Recognition of an acyl carrier protein by a nanobody

The target is an acyl carrier protein, a small helical protein of the kind that carries acyl chains between enzymes. The binder is a nanobody, numbered sequentially along its chain. Nothing here has been made or assayed, and all structures and binding effects are predictions.

Target: MDELKQIFSSVTGMKVEDINDNISRDNNDDVWDSFAHLMLISEIEDKLKIKFTMEEVEGIRNFKQLNDIAAKKRG

Starting nanobody: QVQLQESGGGLVQAGGSLRLSCAASGSIVSILRVGWYRQAPGKQRELVAVIWKGLTSSADSVKGRFTISRDNAKNTVYLQMDSLRPEDTAVYYCNARLGGGGRETYWGQGTQVTVSS

The predicted pose of the binder on its target:
Amino acid sequence: MDELKQIFSSVTGMKVEDINDNISRDNNDDVWDSFAHLMLISEIEDKLKIKFTMEEVEGIRNFKQLNDIAAKKRG
Amino acid sequence: QVQLQESGGGLVQAGGSLRLSCAASGSIVSILRVGWYRQAPGKQRELVAVIWKGLTSSADSVKGRFTISRDNAKNTVYLQMDSLRPEDTAVYYCNARLGGGGRETYWGQGTQVTVSS
């Protein structure tokens, strides 16, 4: 849990304490742009040793979805 | 405070190459990512390439021709531009995004690139 927020923070520049389930690519498009999204996926795959499908990468729009899918894959 | 200085622009013939430099000074430890943007006359500024911790991405229009890289020892980010075309003519700007949640960005003054046919 905290590890995912640390990765998210390092890519987007958001403070860990500001990261919550409502953070989305729509309401934070200044920091969670398309390049940040791809960098975020790459970092999560590397550090957490999981793999996202292309459908998951395209479909993740907010932190809740990101966290839920990542947790499921770490399982 | 971060200051960015672009250099390396100039006049070049189509098919030629240029390497742009973006040298950072000031509070550089807080820099999260660096990007190159360009603005042609009468056009909106567009993202050309970005680098974050060694990961890079570039716009489709320059993919395979432009390469962004970073020299941490010199606090400098480069844009290698190969196979230049007249439509690449623009003022090129570097931009640094800081960490720490403030969402602050800093821009250089720009460097002119002119590609003649």
């Amino acid at each position: 849990m905290d590890e995912l927020k640390q990765i998210f923070s390092s890519v987007t520049g958001m403070k860990v304490e500001d990261i919550n389930d409502n953070i989305s690519r729509d309401n934070n498009d200044d920091v969670w742009d398309s390049f940040a999204h791809l960098m975020l996926i790459s970092e999560i795959e590397d550090k957490l040793k999981i793999k996202f499908t292309m459908e998951e990468v395209e479909g993740i729009r907010n932190f809740k979805q990101l966290n839920d899918i990542a947790a499921k894959k770490r399982g | 405070q971060v200051q960015l200085q672009e250099s390396g622009g100039g006049l070049v013939q189509a098919g030629g190459s240029l390497r742009l430099s973006c040298a950072a000074s000031g509070s550089i430890v807080s820099i999260l990512r660096v990007g190159w943007y360009r603005q042609a006359p009468g056009k909106q500024r567009e993202l050309v390439a970005v680098i974050w911790k060694g990961l890079t991405s570039s716009a489709d229009s320059v993919k395979g021709r432009f390469t962004i890289s970073r020299d941490n020892a010199k606090n400098t980010v480069y844009l290698q531009m190969d196979s230049l075309r007249p439509e690449d003519t623009a003022v090129y700007y570097c931009n640094a995004r800081l960490g720490g949640g403030g969402r602050e960005t800093y821009w250089g003054q720009g460097t002119q690139v002119t590609v003649s046919s």

The target's site includes a helix presenting F35, A36, M39 and E43, a helix end and turn from S9 to K15, and an acidic loop bearing N28, D30 and D33. At the start, the binder's L47, V50, W52 and S57 cover F35 and M39, while its R33, R97 and R103 pair with the aspartates. Each trial edits the reference, the best design so far.

Trial 1 changes V to F at position 50 and S to A at position 57 in CDR2, and G to F at position 100 in CDR3. It ranks lower and is dropped. V50 and S57 had rested on the target's F35, and G100 had grazed G13 and K15. The added rings may crowd the interface, but the variant has no reliable pose to show it.

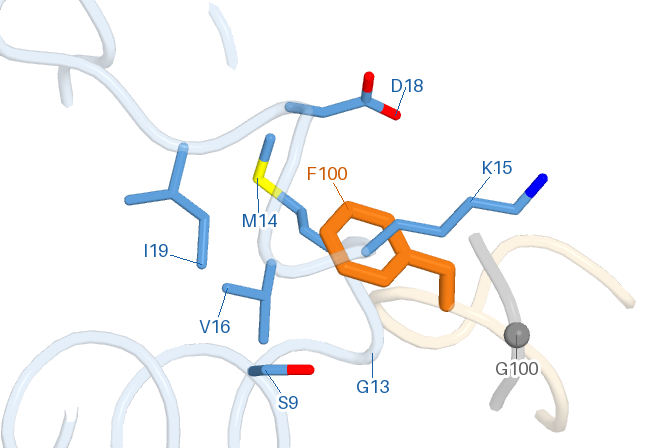
G to F at position 100, laid onto the reference pose near target G13 and K15, with the old side chain gray, the new orange and the target blue. These views use one predicted model apiece and draw its polar contacts as dashes; the text goes by what most predictions agree on, which may be fewer bonds.

Trial 2 changes L to V at position 55 and S to G at position 57 in CDR2, and G to N at position 100. It ranks higher and becomes the reference. V55 settles against the target's M39, which leucine only brushed, while G57 eases off F35 and N100 stays peripheral. The binder's W52 gains contact with F35 as L47 loses it. A shorter side chain may suit position 55, though no edit is isolated.

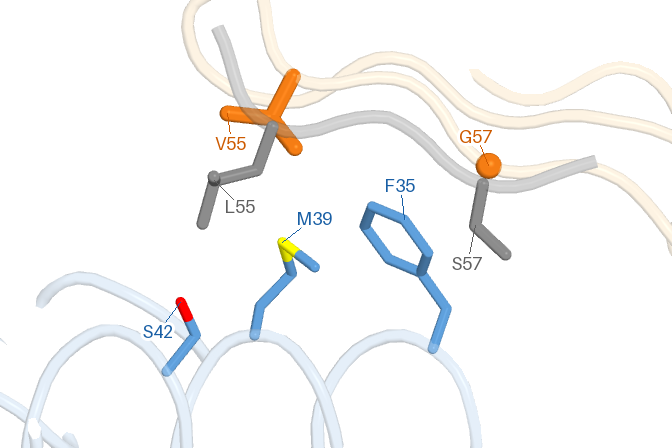
L to V at position 55 and S to G at position 57, beside target F35, M39 and S42.

Trial 3 changes V to I at position 34 in CDR1, and W to L at position 52 and T to P at position 56 in CDR2. The result is a predicted gain, and all three are kept. W52 had spanned the target's V11, F35, M39 and E43 and hydrogen-bonded to the S10 backbone. L52 covers only A36 and M39, and the binder's K53 now reaches S10 and V11, perhaps using the vacated room. Neither I34 nor P56 makes lasting contact.

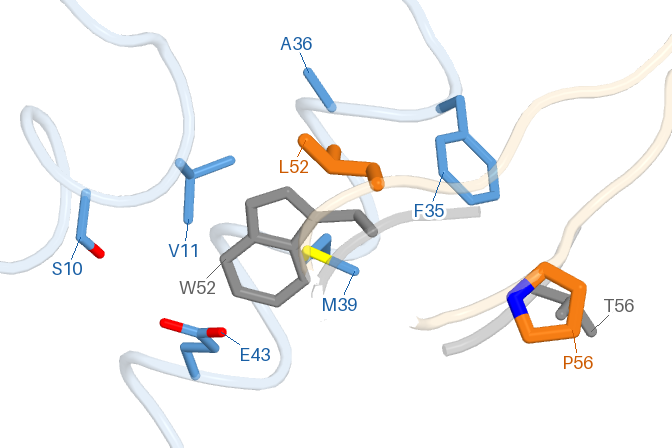
W to L at position 52 and T to P at position 56, with target S10, V11, A36 and M39.

Trial 4 changes R to T at position 33 in CDR1, V to F at position 55, and R to A at position 103 in CDR3. It is far less likely to bind, by the model, and yields no dependable pose. The arginines had formed salt bridges with the target's D33 and D30, which neutral residues cannot replace. The larger ring beside M39 may also contribute.

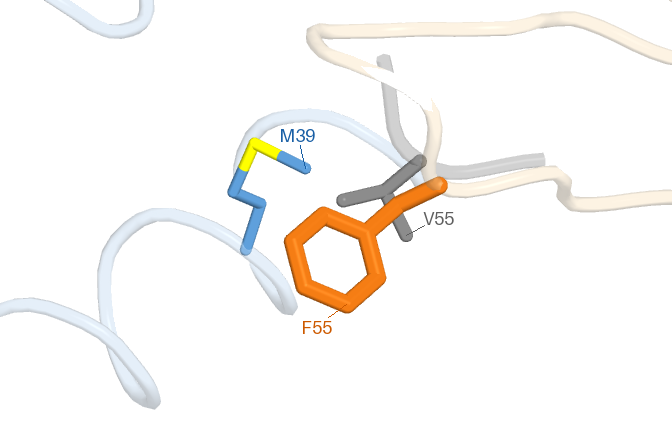
V to F at position 55, laid onto the reference pose beside target M39.

Trial 5 changes G to K at position 99 in CDR3. This is predicted to strengthen binding and is carried forward. Glycine had grazed the target's G13, and lysine holds no steady contact. However, the binder's G102 gains a backbone hydrogen bond with G13, while R103 leaves V31. The benefit may come from a reshaped loop or from added positive charge near an acidic target.

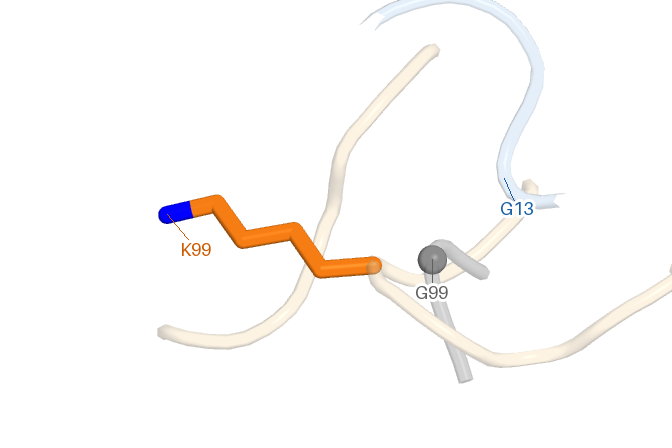
G to K at position 99, near target G13.

Trial 6 changes L to V at position 52, K to V at position 53 and G to Q at position 57. It ranks far lower, with no trustworthy pose. In the reference, K53 lays its chain on the target's V11 and M39, hydrogen-bonds to S10 and pairs with E43, despite the like charge of K47 nearby. Valine can make neither polar link, although the other edits may share the blame.

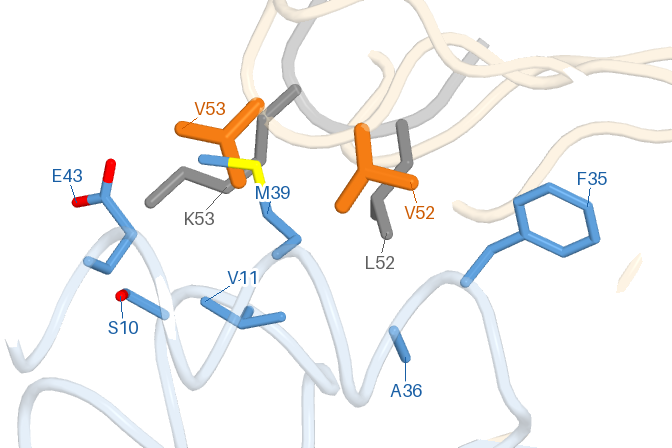
L to V at position 52 and K to V at position 53, with target S10, V11, M39 and E43.

Trial 7 changes L to I at position 32 in CDR1, G to P at position 57 and S to T at position 58 in CDR2. A large predicted loss follows. L32 had only skimmed the target's S10 to G13, and the other two F35. Proline may restrict the backbone where glycine left it free, but without a credible pose the cause stays open.

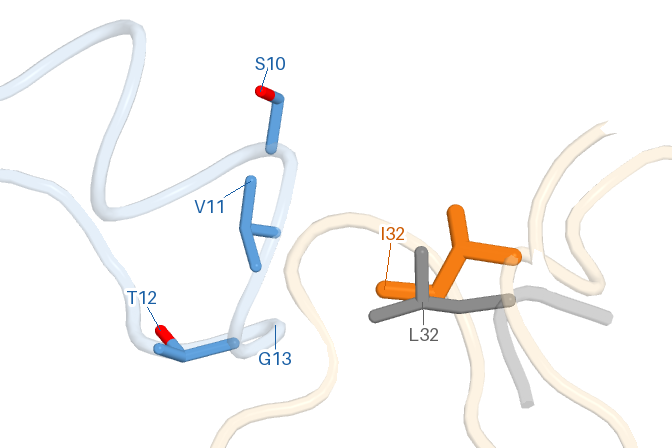
L to I at position 32, beside target S10 to G13.

Trial 8 changes L to W at position 52 alone. This reversal is predicted to weaken binding greatly. Tryptophan recovers its broad contacts and its hydrogen bond to the target's S10 backbone, but the binder's K53 loses S10 and V11, and L47 loses F35. The ring appears to compete with its neighbor, so a residue that touches more of the target can still make a poorer interface.

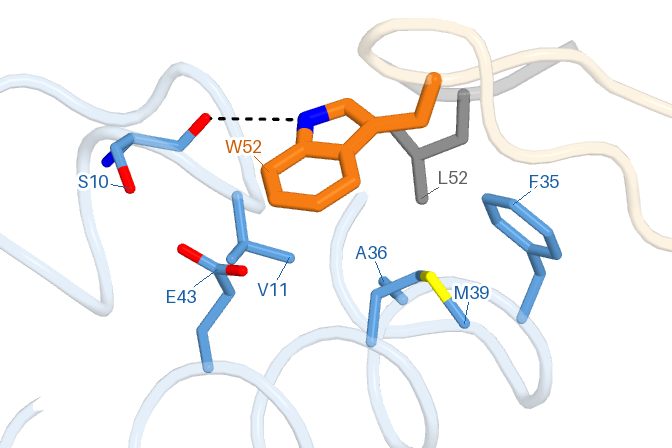
L to W at position 52, among target S10, V11, F35, M39 and E43.

Trial 9 changes L to V at position 52, L to F at position 98 in CDR3, and R to S at position 103. It ranks far lower and finds no convincing pose. Valine may fall short of the target's A36 and M39, and serine cannot reproduce arginine's salt bridge to D30. L98 had only brushed G13, and the three effects cannot be separated.

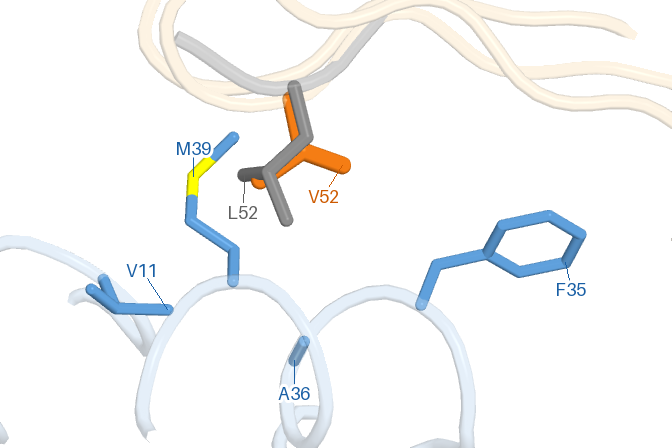
L to V at position 52, laid onto the reference pose near target A36 and M39.

Trial 10 changes L to D at position 32, S to G at position 58 and A to T at position 59 in CDR2. The set is predicted to be very harmful. D32 retains only a slight touch on the target's S10, G58 stays marginal, and T59 leaves F35. The binder's K53 loses its salt bridge to E43, and R97 trades its bridge to D30 for backbone hydrogen bonds at V11 and T12. The new negative charge may disturb these pairings.

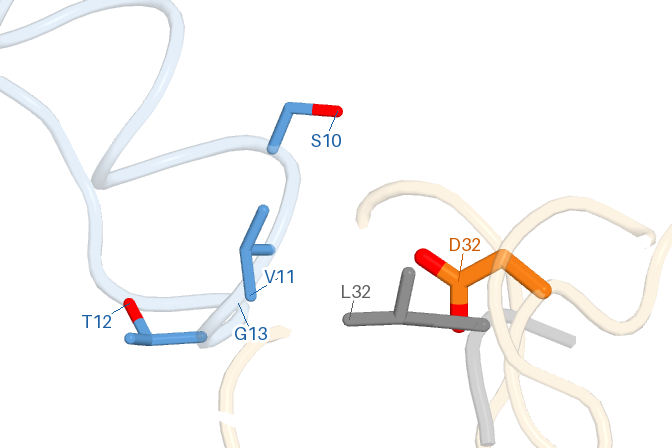
L to D at position 32, beside target S10 to G13.

Trial 11 changes K to L at position 53, S to P at position 58, and E to D at position 104 in CDR3. The model finds it much less likely to bind. L53 still lies against the target's V11 and M39, but lacks the bonds to S10 and E43. This suggests that lysine's charged tip matters, although P58, which leaves F35, could also be costly. Position 104 stays clear of the target.

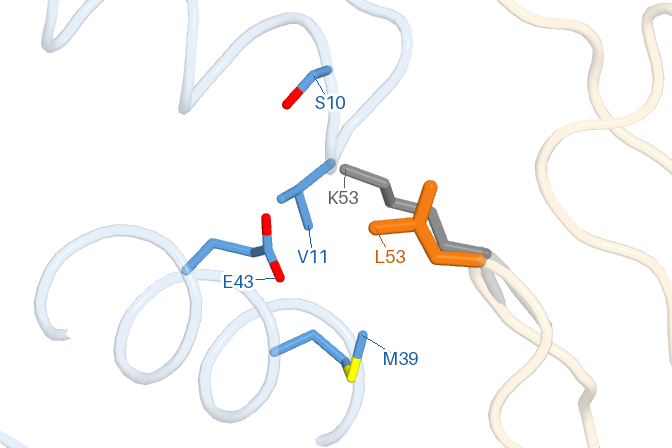
K to L at position 53, with target S10, V11, M39 and E43.

Trial 12 changes L to N at position 52, V to L at position 55 and S to I at position 58. The predicted loss is large. Polar N52 keeps the target's M39 but loses A36, L55 only grazes M39, and I58 stays marginal at F35. The binder's K53 also slips off S10, V11 and M39, suggesting that these CDR2 residues fit as a unit.

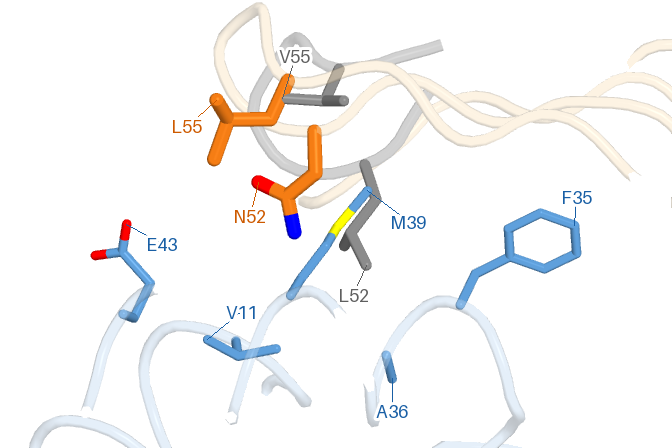
L to N at position 52 and V to L at position 55, near target A36 and M39.

Trial 13 changes L to N at position 32, N to G at position 100 and E to D at position 104. It ranks far below the reference. N32 brushes the target's S10 and V11 but no longer T12 or G13, and neither G100 nor D104 holds a contact. The binder's R97 loses its salt bridge to D30.

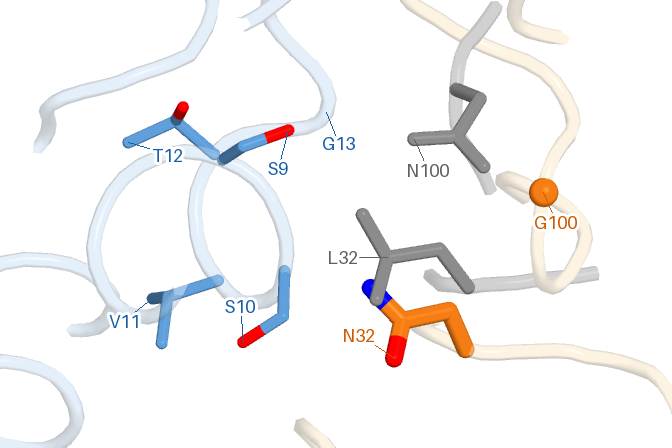
L to N at position 32 and N to G at position 100, near target S9 to G13.

Trial 14 changes L to N at position 32 alone. It too ranks far lower, with the same retreat from the target's T12 and G13 and the same broken bridge to D30. This edit is thus enough to produce a loss like that of trial 13. Despite its light contact, leucine may help hold the binder's R97 in place.

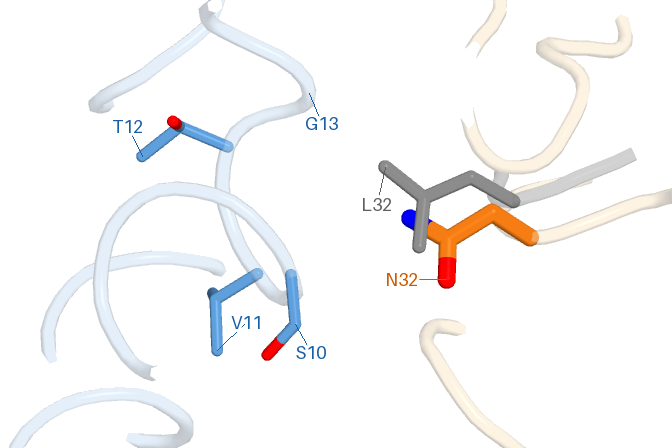
L to N at position 32, beside target S10 to G13.

Trial 15 changes L to N at position 32, L to I at position 52 and G to E at position 57. Binding is predicted to be far weaker, and the pose is uncertain. N32 could account for this, so the trial says little about isoleucine against the target's A36 and M39, or glutamate near F35.

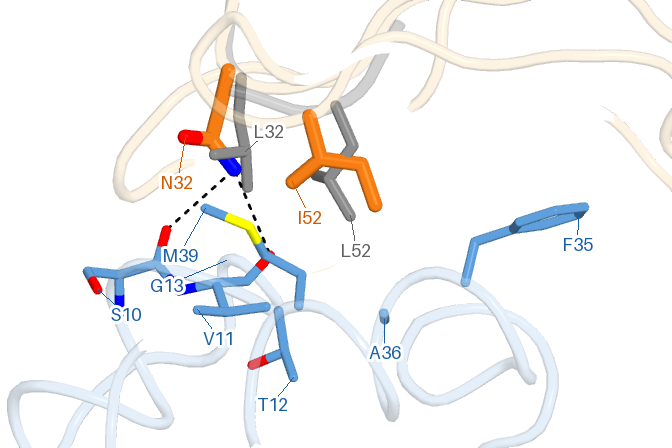
L to N at position 32 and L to I at position 52, with target S10 to G13, A36 and M39.

Trial 16 changes L to Y at position 32, G to S at position 57 and N to G at position 100. The outcome is a large predicted loss. Y32 lies against the target's T12 and G13 and hydrogen-bonds to the T12 backbone, S57 meets F35, and G100 grazes K15. Yet the binder's R97 loses its salt bridge to D30, and G102 its bond to G13. The new contacts seem to displace more useful ones.

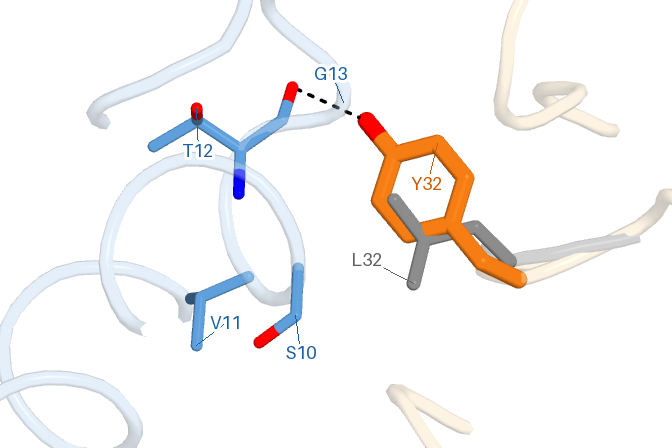
L to Y at position 32, beside target T12 and G13.

Trial 17 changes E to D at position 104 alone. It is predicted to be harmless but brings no gain, so the reference stands. Neither acid steadily touches the target, which suggests that the losses in trials 11 and 13 come from their other edits.

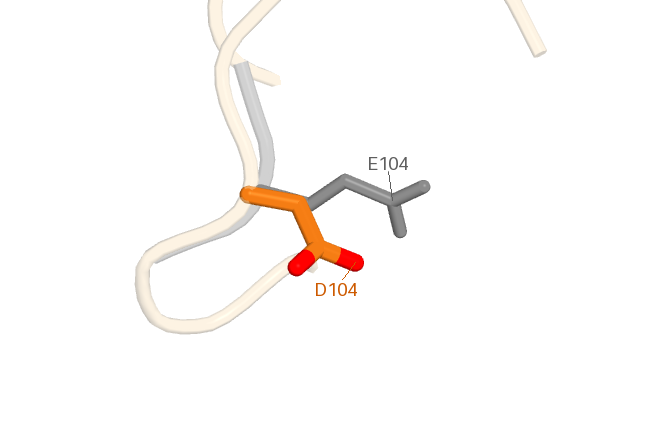
E to D at position 104, with no target residue close enough to draw.

The best design is that of trial 5, carrying I34, L52, V55, P56, G57, K99 and N100. It ranks far above the start, and its modelled interface is moderately confident.

Best design: QVQLQESGGGLVQAGGSLRLSCAASGSIVSILRIGWYRQAPGKQRELVAVILKGVPGSADSVKGRFTISRDNAKNTVYLQMDSLRPEDTAVYYCNARLKNGGRETYWGQGTQVTVSS

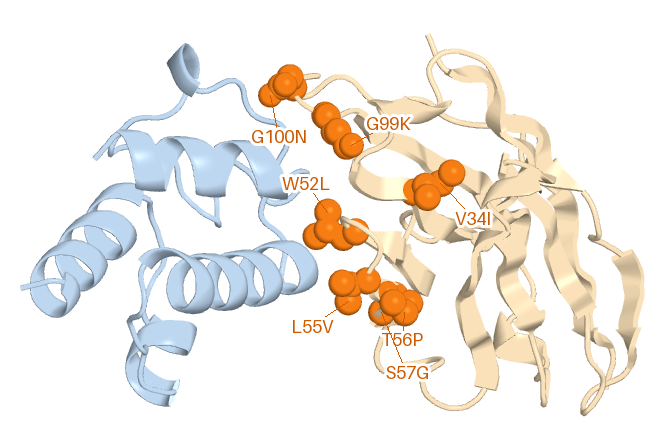
The final complex, with the target pale blue, the binder pale orange and the side chains changed from the start as orange spheres.

The predictions favor moderately sized aliphatic residues over the target's F35, A36 and M39, supplied by the binder's L47, V50, L52 and V55. Beside them, K53 offers a long chain for the target's V11 and M39 and a charged tip for S10 and E43. The acidic loop is met by arginines, the binder's R33 pairing with D33, and R97 and R103 with D30. The predictions also favor lysine at position 99, which accompanies the backbone bond from the binder's G102 to the target's G13, and leucine at position 32.

The clearest edits to avoid are tryptophan at position 52 and asparagine at position 32, each predicted to be harmful alone. Removing K53 or the interface arginines, or replacing G57, also fares poorly, though only in combined edits. Extra contact is not favored when it costs a neighbor its hydrogen bond or salt bridge.